The target is a DUF3168 domain-containing protein from the bacterium Kordiimonas, possibly just one domain of the full protein. The site spans two helical stretches, the neighbouring strands and several loops, offering a mix of greasy side chains, acidic groups and exposed backbone.

Target sequence: MTSLVAHTLQEVVFAALTSDITLSQRVHGIYDQPITDAAFPYVAMGETSIAPGLVKDRVGARITFEIIVWSNEPSQMEAKELMAIVDNVFVGGELETLAFDLLQIRLQNASVVRQFNEEGSLYRGRMSYTAQVYERVSV

The binder is an 85-residue helical miniprotein that lays its first helix along this site, with some help from its third.

Starting binder: GEELSESDEERLMRLIVRFIATIQLKQLKKALKKPKKGDKKKKKKIYKKIKKALAELLKAASSDSLSDLFKYLKKFFKKVKKLFS

This is the structural model for those sequences.
């Protein structure tokens, strides 16, 4: 039940990533959970969470979802470019409401961490997004 | 906070689906406005497939039951897979 809602959230966020043509052309793969043996560069989803609530008969939720980019280039430029493309999927541009809900999406955290492995440099970019959704007031 | 009822969880599911439909609509509109570098026929086919996938997602978002919601979500995921396979 709660896990069903969380699973659906993960699948729909994953679909948003895979439906972006710019991102899909720039990576070797997009994955709906962490993975260890994908070809670089790639994007994976991290953790998702939902904090539901009620505001006078209206259902709302604060949603958090994590997107991770991986790049094996010698500099962090590719990782940061991929992070900007991901950001354009969720934030920026004109949002059209479906006339019945309120929606805000914000980048809560972003970081790039350099990791070293036997093959050289590896960059892990991590973005945590927060979205707040609420039912519209009906009258 | 107060615990959600079963009907509240259904409403929450609809909100989640509508959240993504809003993002997909934005991306579809962005893709339709981008300058084209390739075959005009190829672009037209991709846009038609995107529109069909979005239509299924919007049907899920407006469904009145969880059964219908999941039915249309499955169709949406199937059509999205065809865009990139």
């Amino acid at each position: 039940m709660t896990s069903l809602v969380a699973h659906t959230l993960q699948e729909v966020v994953f679909a948003a990533l895979t439906s972006d043509i710019t991102l899909s052309q720039r990576v070797h793969g997009i994955y709906d959970q962490p993975i260890t043996d994908a070809a670089f560069p790639y994007v994976a989803m991290g953790e998702t969470s939902i904090a539901p609530g009620l505001v006078k008969d209206r259902v709302g939720a604060r949603i958090t979802f994590e997107i991770i980019v991986w790049s094996n280039e010698p500099s962090q430029m590719e990782a940061k470019e991929l992070m900007a493309i991901v950001d354009n999927v969720f934030v920026g541009g004109e949002l059209e409401t479906l006339a019945f809900d309120l929606l805000q999406i914000r980048l809560q955290n972003a970081s790039v961490v350099r990791q070293f492995n036997e093959e050289g440099s590896l960059y892990r970019g991590r973005m945590s997004y927060t979205a707040q959704v609420y039912e519209r007031v009906s009258v | 906070g107060e615990e959600l009822s079963e009907s509240d969880e259904e409403r929450l599911m609809r909100l989640i689906v509508r959240f993504i439909a809003t993002i997909q609509l934005k991306q579809l509109k962005k893709a339709l406005k981008k300058p084209k570098k390739g075959d005009k026929k190829k672009k037209k086919k991709i846009y038609k497939k995107i529109k069909k996938a979005l239509a299924e997602l919007l049907k899920a978002a407006s469904s009145d039951s969880l059964s219908d919601l999941f039915k249309y979500l499955k169709k949406f995921f199937k059509k999205v897979k065809k865009l990139f396979s």

Structures and binding effects here all come from evaluating computer models, not from measurement. Each step makes a few swaps in the binder and is compared with the baseline, the best design so far.

Do Arg18Asn and Phe84Val weaken or strengthen binding to the target?

Prediction: Neither; it's about steady, and the baseline stays. Arg18, on the first helix, forms a salt bridge with target Asp101. Asparagine gives that up but still touches target Phe100, which binder Phe19 and Thr22 now also reach. Near the binder's tail, valine meets target Thr18 where Phe84 met Ser19. The salt bridge seems dispensable, or the new packing offsets its loss.

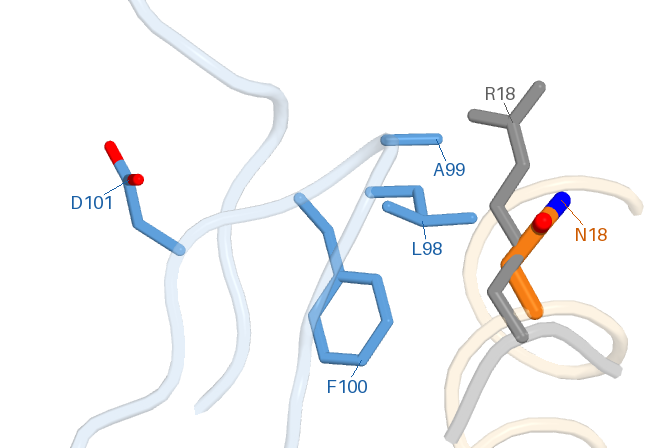
Arg18Asn beside target Ala99, Phe100 and Asp101, with the old side chain gray, the new one orange and target residues blue. These views use one predicted model apiece and draw its polar contacts as dashes; the text counts only contacts that most of the models share.

Do Thr22Phe and Phe84His raise, lower or preserve binding?

Prediction: They roughly preserve it, so neither is kept. The ring at position 22 holds on to target Leu95 and trades Leu103 for Phe100 and Leu102, while His84 moves from target Ser19 to Ala15. Elsewhere, contacts come and go. The site apparently has room for the ring, with no net benefit in this pairing.

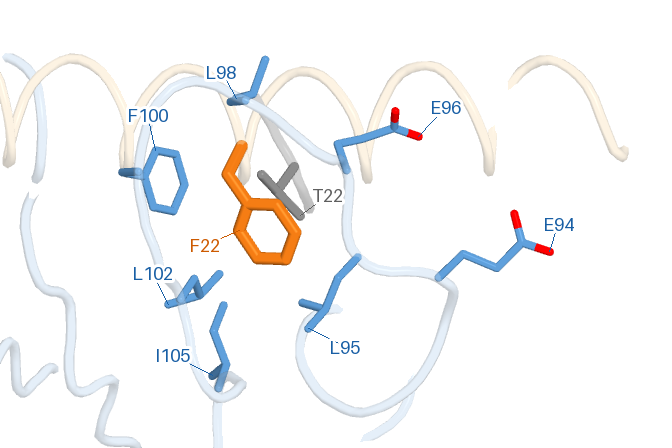
Thr22Phe with target Leu95, Phe100 and Leu102.

Do Glu9Tyr and Ile16Thr reduce binding?

Prediction: Yes, they reduce it. In the baseline, Glu9 touches target Met1, and Ile16, midway along the first helix, rests against target Val5 and Ile63. The variant has no reliable docked position. A smaller, polar threonine plausibly suits that greasy patch poorly, though the tyrosine could also be responsible.

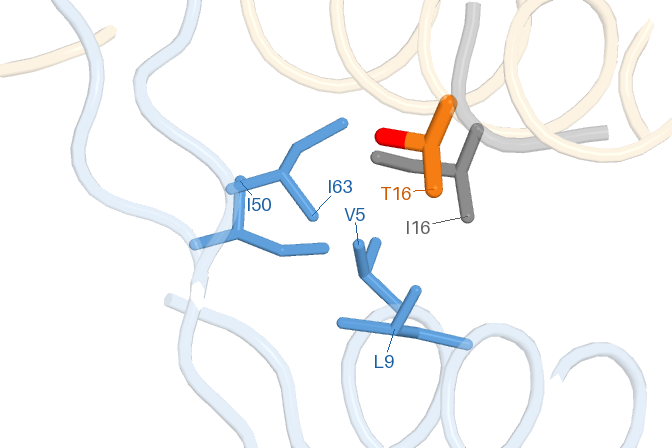
Ile16Thr with target Val5, Leu9, Ile50 and Ile63.

Do Leu4Val and Lys29Tyr weaken or strengthen binding?

Prediction: They weaken it, and the binder's placement becomes uncertain. Leu4, in the loop before the first helix, covers target Pro52 and Leu54, while Lys29 pairs with target Glu96. Valine has less reach and tyrosine has no positive charge, so both ends of this contact strip may loosen.

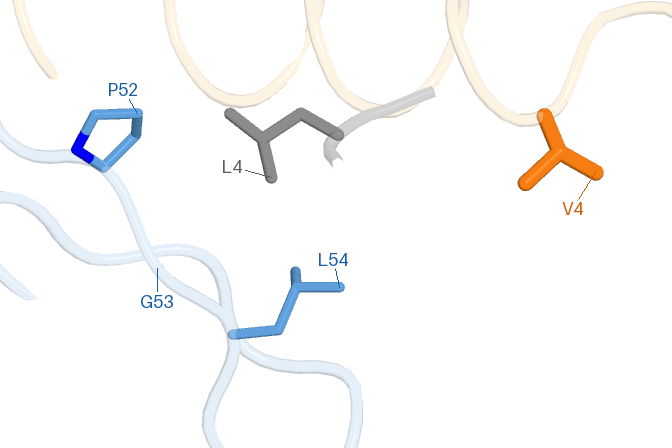
Leu4Val, overlaid on the baseline pose, with target Pro52, Gly53 and Leu54.

Do Leu12Tyr, Val17Leu and Phe19Tyr raise, lower or preserve binding?

Prediction: They lower it, leaving no trustworthy pose. Val17 has no consistent target contact, but Leu12 nestles against target Val5, Pro52 and Val59. Phe19 sits in a hydrophobic pocket that includes target Leu9, Ile63, Ile105 and Val133. Either tyrosine could crowd its surroundings or bury a hydroxyl without a partner.

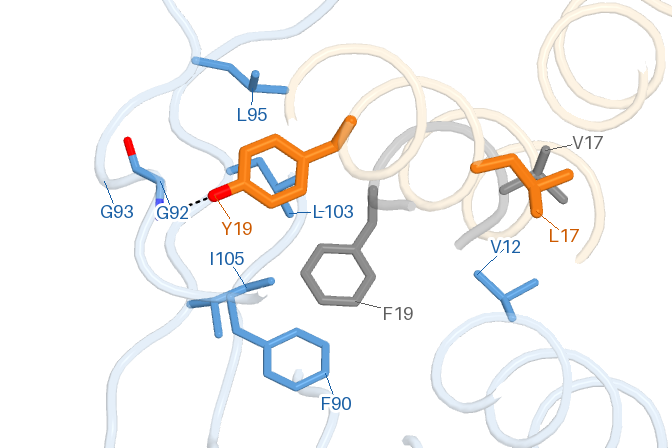
Phe19Tyr and Val17Leu with target Val12, Phe90, Leu95, Leu103 and Ile105.

Do Leu12Ile and Ile16Asn reduce binding?

Prediction: Yes, and the model cannot settle on a docking. These residues lie a helical turn apart and share target Val5 as a partner. Isoleucine changes the branching at 12, while asparagine puts an amide against hydrocarbon at 16. As with threonine, polarity at 16 is a likely cost, though it isn't tested alone.

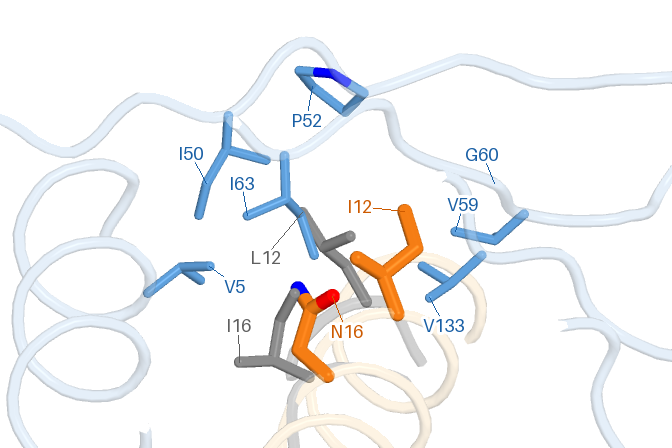
Ile16Asn and Leu12Ile, overlaid on the baseline pose, with target Val5, Ile50, Pro52, Val59 and Ile63.

Do Glu2His and Thr22Ala weaken or strengthen binding?

Prediction: They strengthen it, and this becomes the baseline. Position 2 makes no lasting target contact before or after. Ala22 keeps target Leu95 and exchanges Leu103 for Phe100, which binder Phe19 now touches too. Alanine favors helices and drops a hydroxyl beside greasy residues, which may help. Similar Phe100 contacts appeared earlier without a gain, so contacts alone don't explain this one.

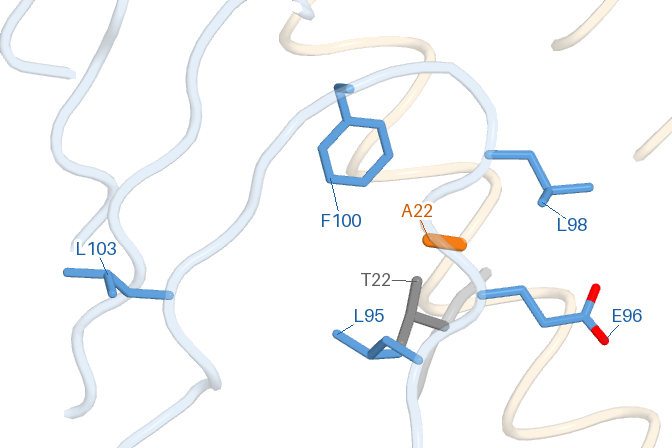
Thr22Ala with target Leu95, Phe100 and Leu103.

Do Leu4Gln and Lys26Tyr raise, lower or preserve binding?

Prediction: They lower it. Gln4 lets go of target Pro52 and Leu54. Lys26 donates hydrogen bonds to the target backbone at Phe90 and Gly92, whereas tyrosine merely leans on Gly93 and Leu95. Losing either the hydrophobic contact or the hydrogen bonds could account for the drop.

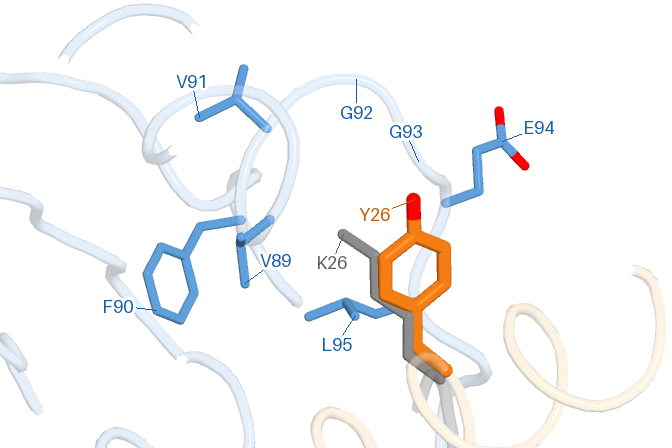
Lys26Tyr with target Phe90, Gly92, Gly93 and Leu95.

Do Leu15Tyr and Gln24Glu reduce binding?

Prediction: Yes, sharply, and no dependable pose remains. Leu15 fits against target Val59, Gly60, Phe100, Val133 and Tyr134, while Gln24 only grazes target Val12. Tyrosine may be too bulky for that niche, and glutamate brings negative charge toward an already acidic target.

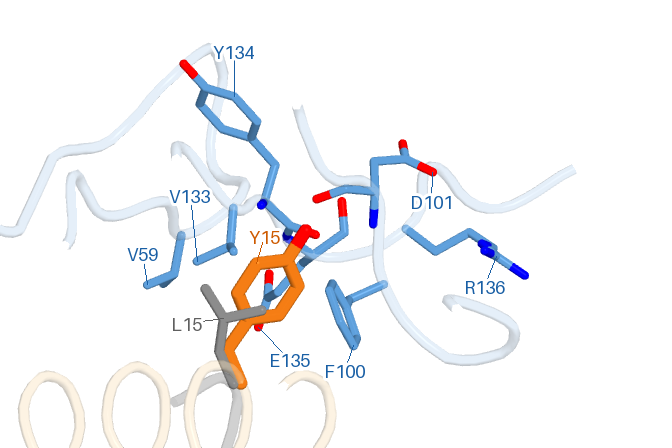
Leu15Tyr, overlaid on the baseline pose, with target Val59, Phe100, Val133 and Tyr134.

Do Arg18Leu and Phe19Leu weaken or strengthen binding?

Prediction: They weaken it, and the docking is again uncertain. Arg18 lies along target Ala99 and Phe100, while Phe19 reaches deep among target Leu9, Ile63, Leu95, Ile105 and Val133. Position 18 tolerated asparagine earlier, so suspicion falls on Leu19, which probably underfills the pocket.

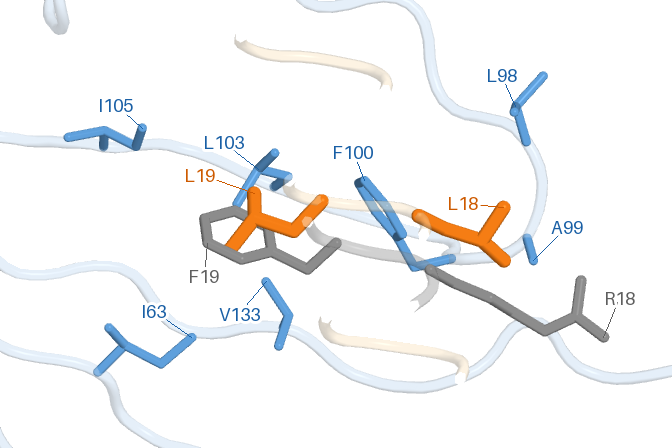
Phe19Leu and Arg18Leu with target Ile63, Ala99, Phe100, Ile105 and Val133.

Do Asp8Gln, Ile20Phe and Gln27Asn raise, lower or preserve binding?

Prediction: They raise it, and all three join the baseline. Gln8 settles onto target Leu54 and Val59, which aspartate only brushed. Phe20 keeps target Leu9 and Val12, leaves Thr8, and extends to Val13, Phe65 and Phe90. Position 27 trades a contact with target Ala16 for a hydrogen bond to the Val89 backbone. Fuller hydrophobic packing and the new bond are plausible contributors, but the whole pose shifts, so no single swap earns the credit.

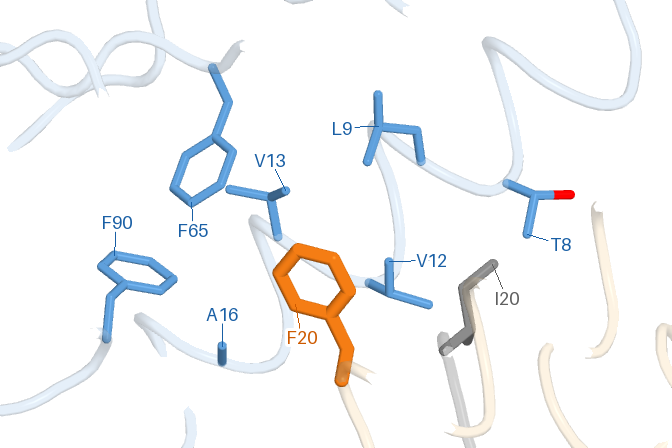
Ile20Phe with target Leu9, Val12, Val13, Phe65 and Phe90.

Do Ile16Asn and Phe76Leu reduce binding?

Prediction: Yes, by a wide margin, with no convincing pose. Ile16 now rests on target Leu9 and Ile50, and Phe76, on the third helix, touches target Ala15. Shrinking that ring may contribute, but every variant with a polar residue at 16 has lost ground, suggesting that the position needs a hydrophobe.

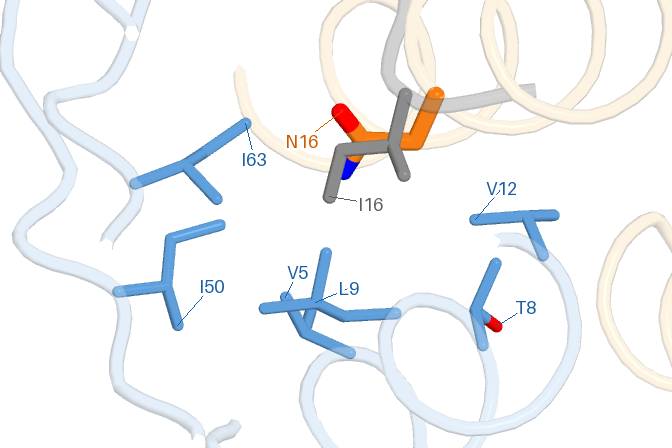
Ile16Asn, overlaid on the baseline pose, with target Val5, Leu9, Ile50 and Ile63.

Do Met13Ile and Lys26Arg weaken or strengthen binding?

Prediction: They strengthen it greatly, giving a new baseline. Ile13 keeps target Leu4 and Val5 but drops Thr8. Lys26 was bonding to the target backbone at Asn88, Val89 and Gly92; arginine bonds to Val89, Phe90, Gly92 and Gly93. Binder Lys30 also gains a bond to target Gly92. Arginine's broad guanidinium group suits a cluster of carbonyl oxygens, a tempting explanation, although Ile13's share is unknown.

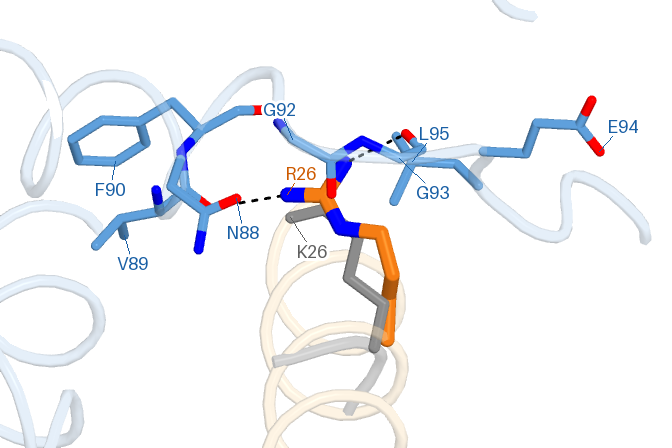
Lys26Arg with target Val89, Phe90, Gly92, Gly93 and Leu95.

Do Leu15Asn and Phe77Pro raise, lower or preserve binding?

Prediction: They lower it. Leu15 sits against target Gly60, Val133 and Tyr134, whereas asparagine hardly reaches the surface, and binder Arg11 loses its bond to the target Asp57 backbone. Pro77 gives up target Glu11 and Val12, keeps Ala15 and picks up Phe14. Poorer packing at 15 and a proline straining the third helix are both plausible causes.

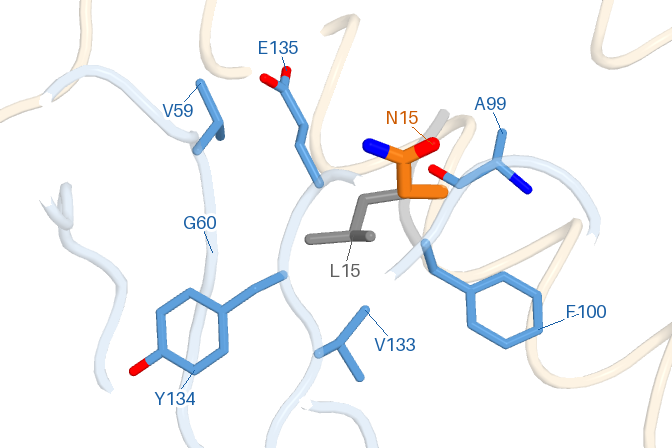
Leu15Asn with target Gly60, Val133, Tyr134 and Glu135.

Do Arg18Asn, Lys29Arg and Phe84Val reduce binding?

Prediction: Yes, they reduce it. Asn18 still touches target Ala99, and Arg29 keeps the salt bridge to target Glu96. Val84 leaves target Ile21 and Ser24 for Thr18, and binder Lys30 loses its bond to the target Asn88 backbone. The swaps at 18 and 84 were harmless together on the starting design, so either Arg29 costs something or Phe84 matters more with its present partners.

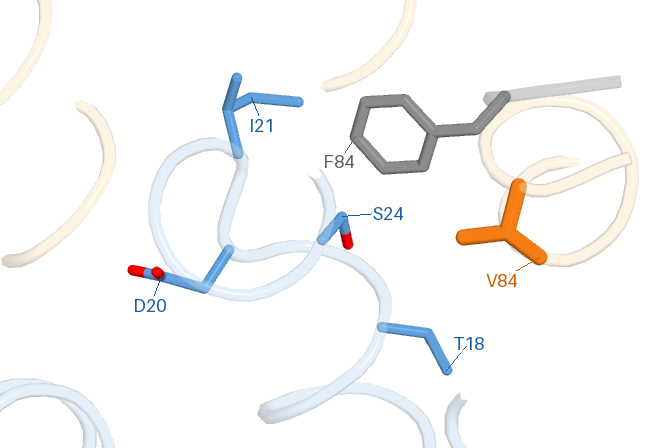
Phe84Val with target Thr18, Ile21 and Ser24.

Do Phe19Leu, Gln24Ile and Phe84Leu weaken or strengthen binding?

Prediction: They weaken it. Leu19 keeps target Phe100, Leu102 and Val133 but loses Leu95, Ile105 and Ala131, consistent with an underfilled pocket. Ile24 exchanges a hydrogen bond to target Ser19 for packing against Ala15 and Ala16, and Leu84 moves off target Ile21 and Ser24 to Thr18. Extra contacts from binder Phe20 apparently don't compensate.

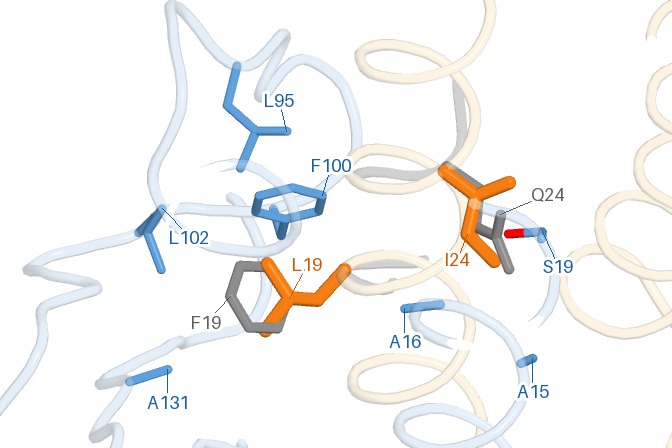
Phe19Leu and Gln24Ile with target Ala15, Ala16, Ser19, Leu95, Phe100 and Leu102.

Do Lys29Arg and Lys81Glu raise, lower or preserve binding?

Prediction: They lower it. Arg29 only skims target Glu96, where lysine made a salt bridge. Position 81 has no regular target contact either way, though glutamate could be repelled by the acidic target from a distance. The earlier Arg29 variant kept its bridge and also fell, so contacts explain this only in part.

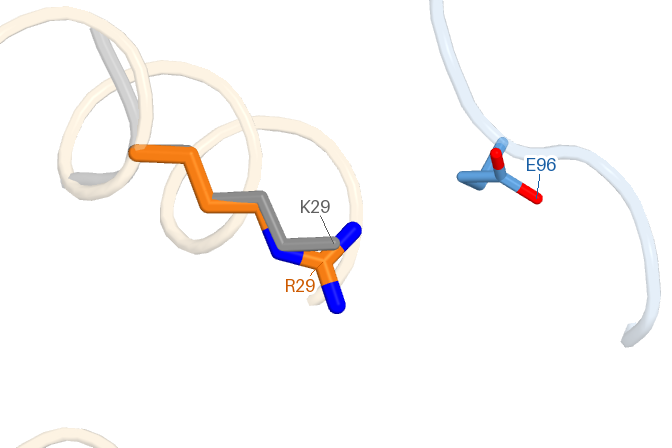
Lys29Arg with target Glu96.

The best design overall carries Glu2His, Asp8Gln, Met13Ile, Ile20Phe, Thr22Ala, Lys26Arg and Gln27Asn. It is predicted to bind far better than the start, with a confidently modelled interface.

Final binder: GHELSESQEERLIRLIVRFFAAIQLRNLKKALKKPKKGDKKKKKKIYKKIKKALAELLKAASSDSLSDLFKYLKKFFKKVKKLFS

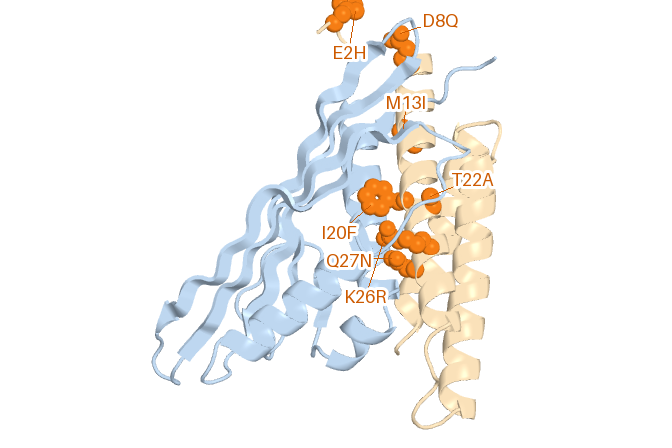
The final complex, with the target pale blue, the binder pale orange and the side chains that differ from the start as orange spheres.

So what does this target want? Since swaps always came in groups, the lessons for single positions are inferences. The predictions favor a hydrophobic stripe along the binder's first helix: leucine at 12 and 15, isoleucine at 13 and 16, and phenylalanine at 19 and 20, facing target residues such as Val5, Leu9, Val12, Ile105 and Val133. Alanine suffices at 22. Leu4 extends the stripe to target Pro52, and binder Phe76, Phe77 and Phe84 add support along the target helix around Ala15 and Ile21.

At the edges, they favor hydrogen-bond donors and positive charge. Binder Arg26, Asn27 and Lys30 grip the target backbone from Asn88 to Gly93, while binder Arg11 and Lys29 pair with target Glu135 and Glu96. The modelled results argue against polar residues at 15 or 16, tyrosine within the stripe or at 26, a smaller side chain at 19, and replacing Leu4 or Lys29.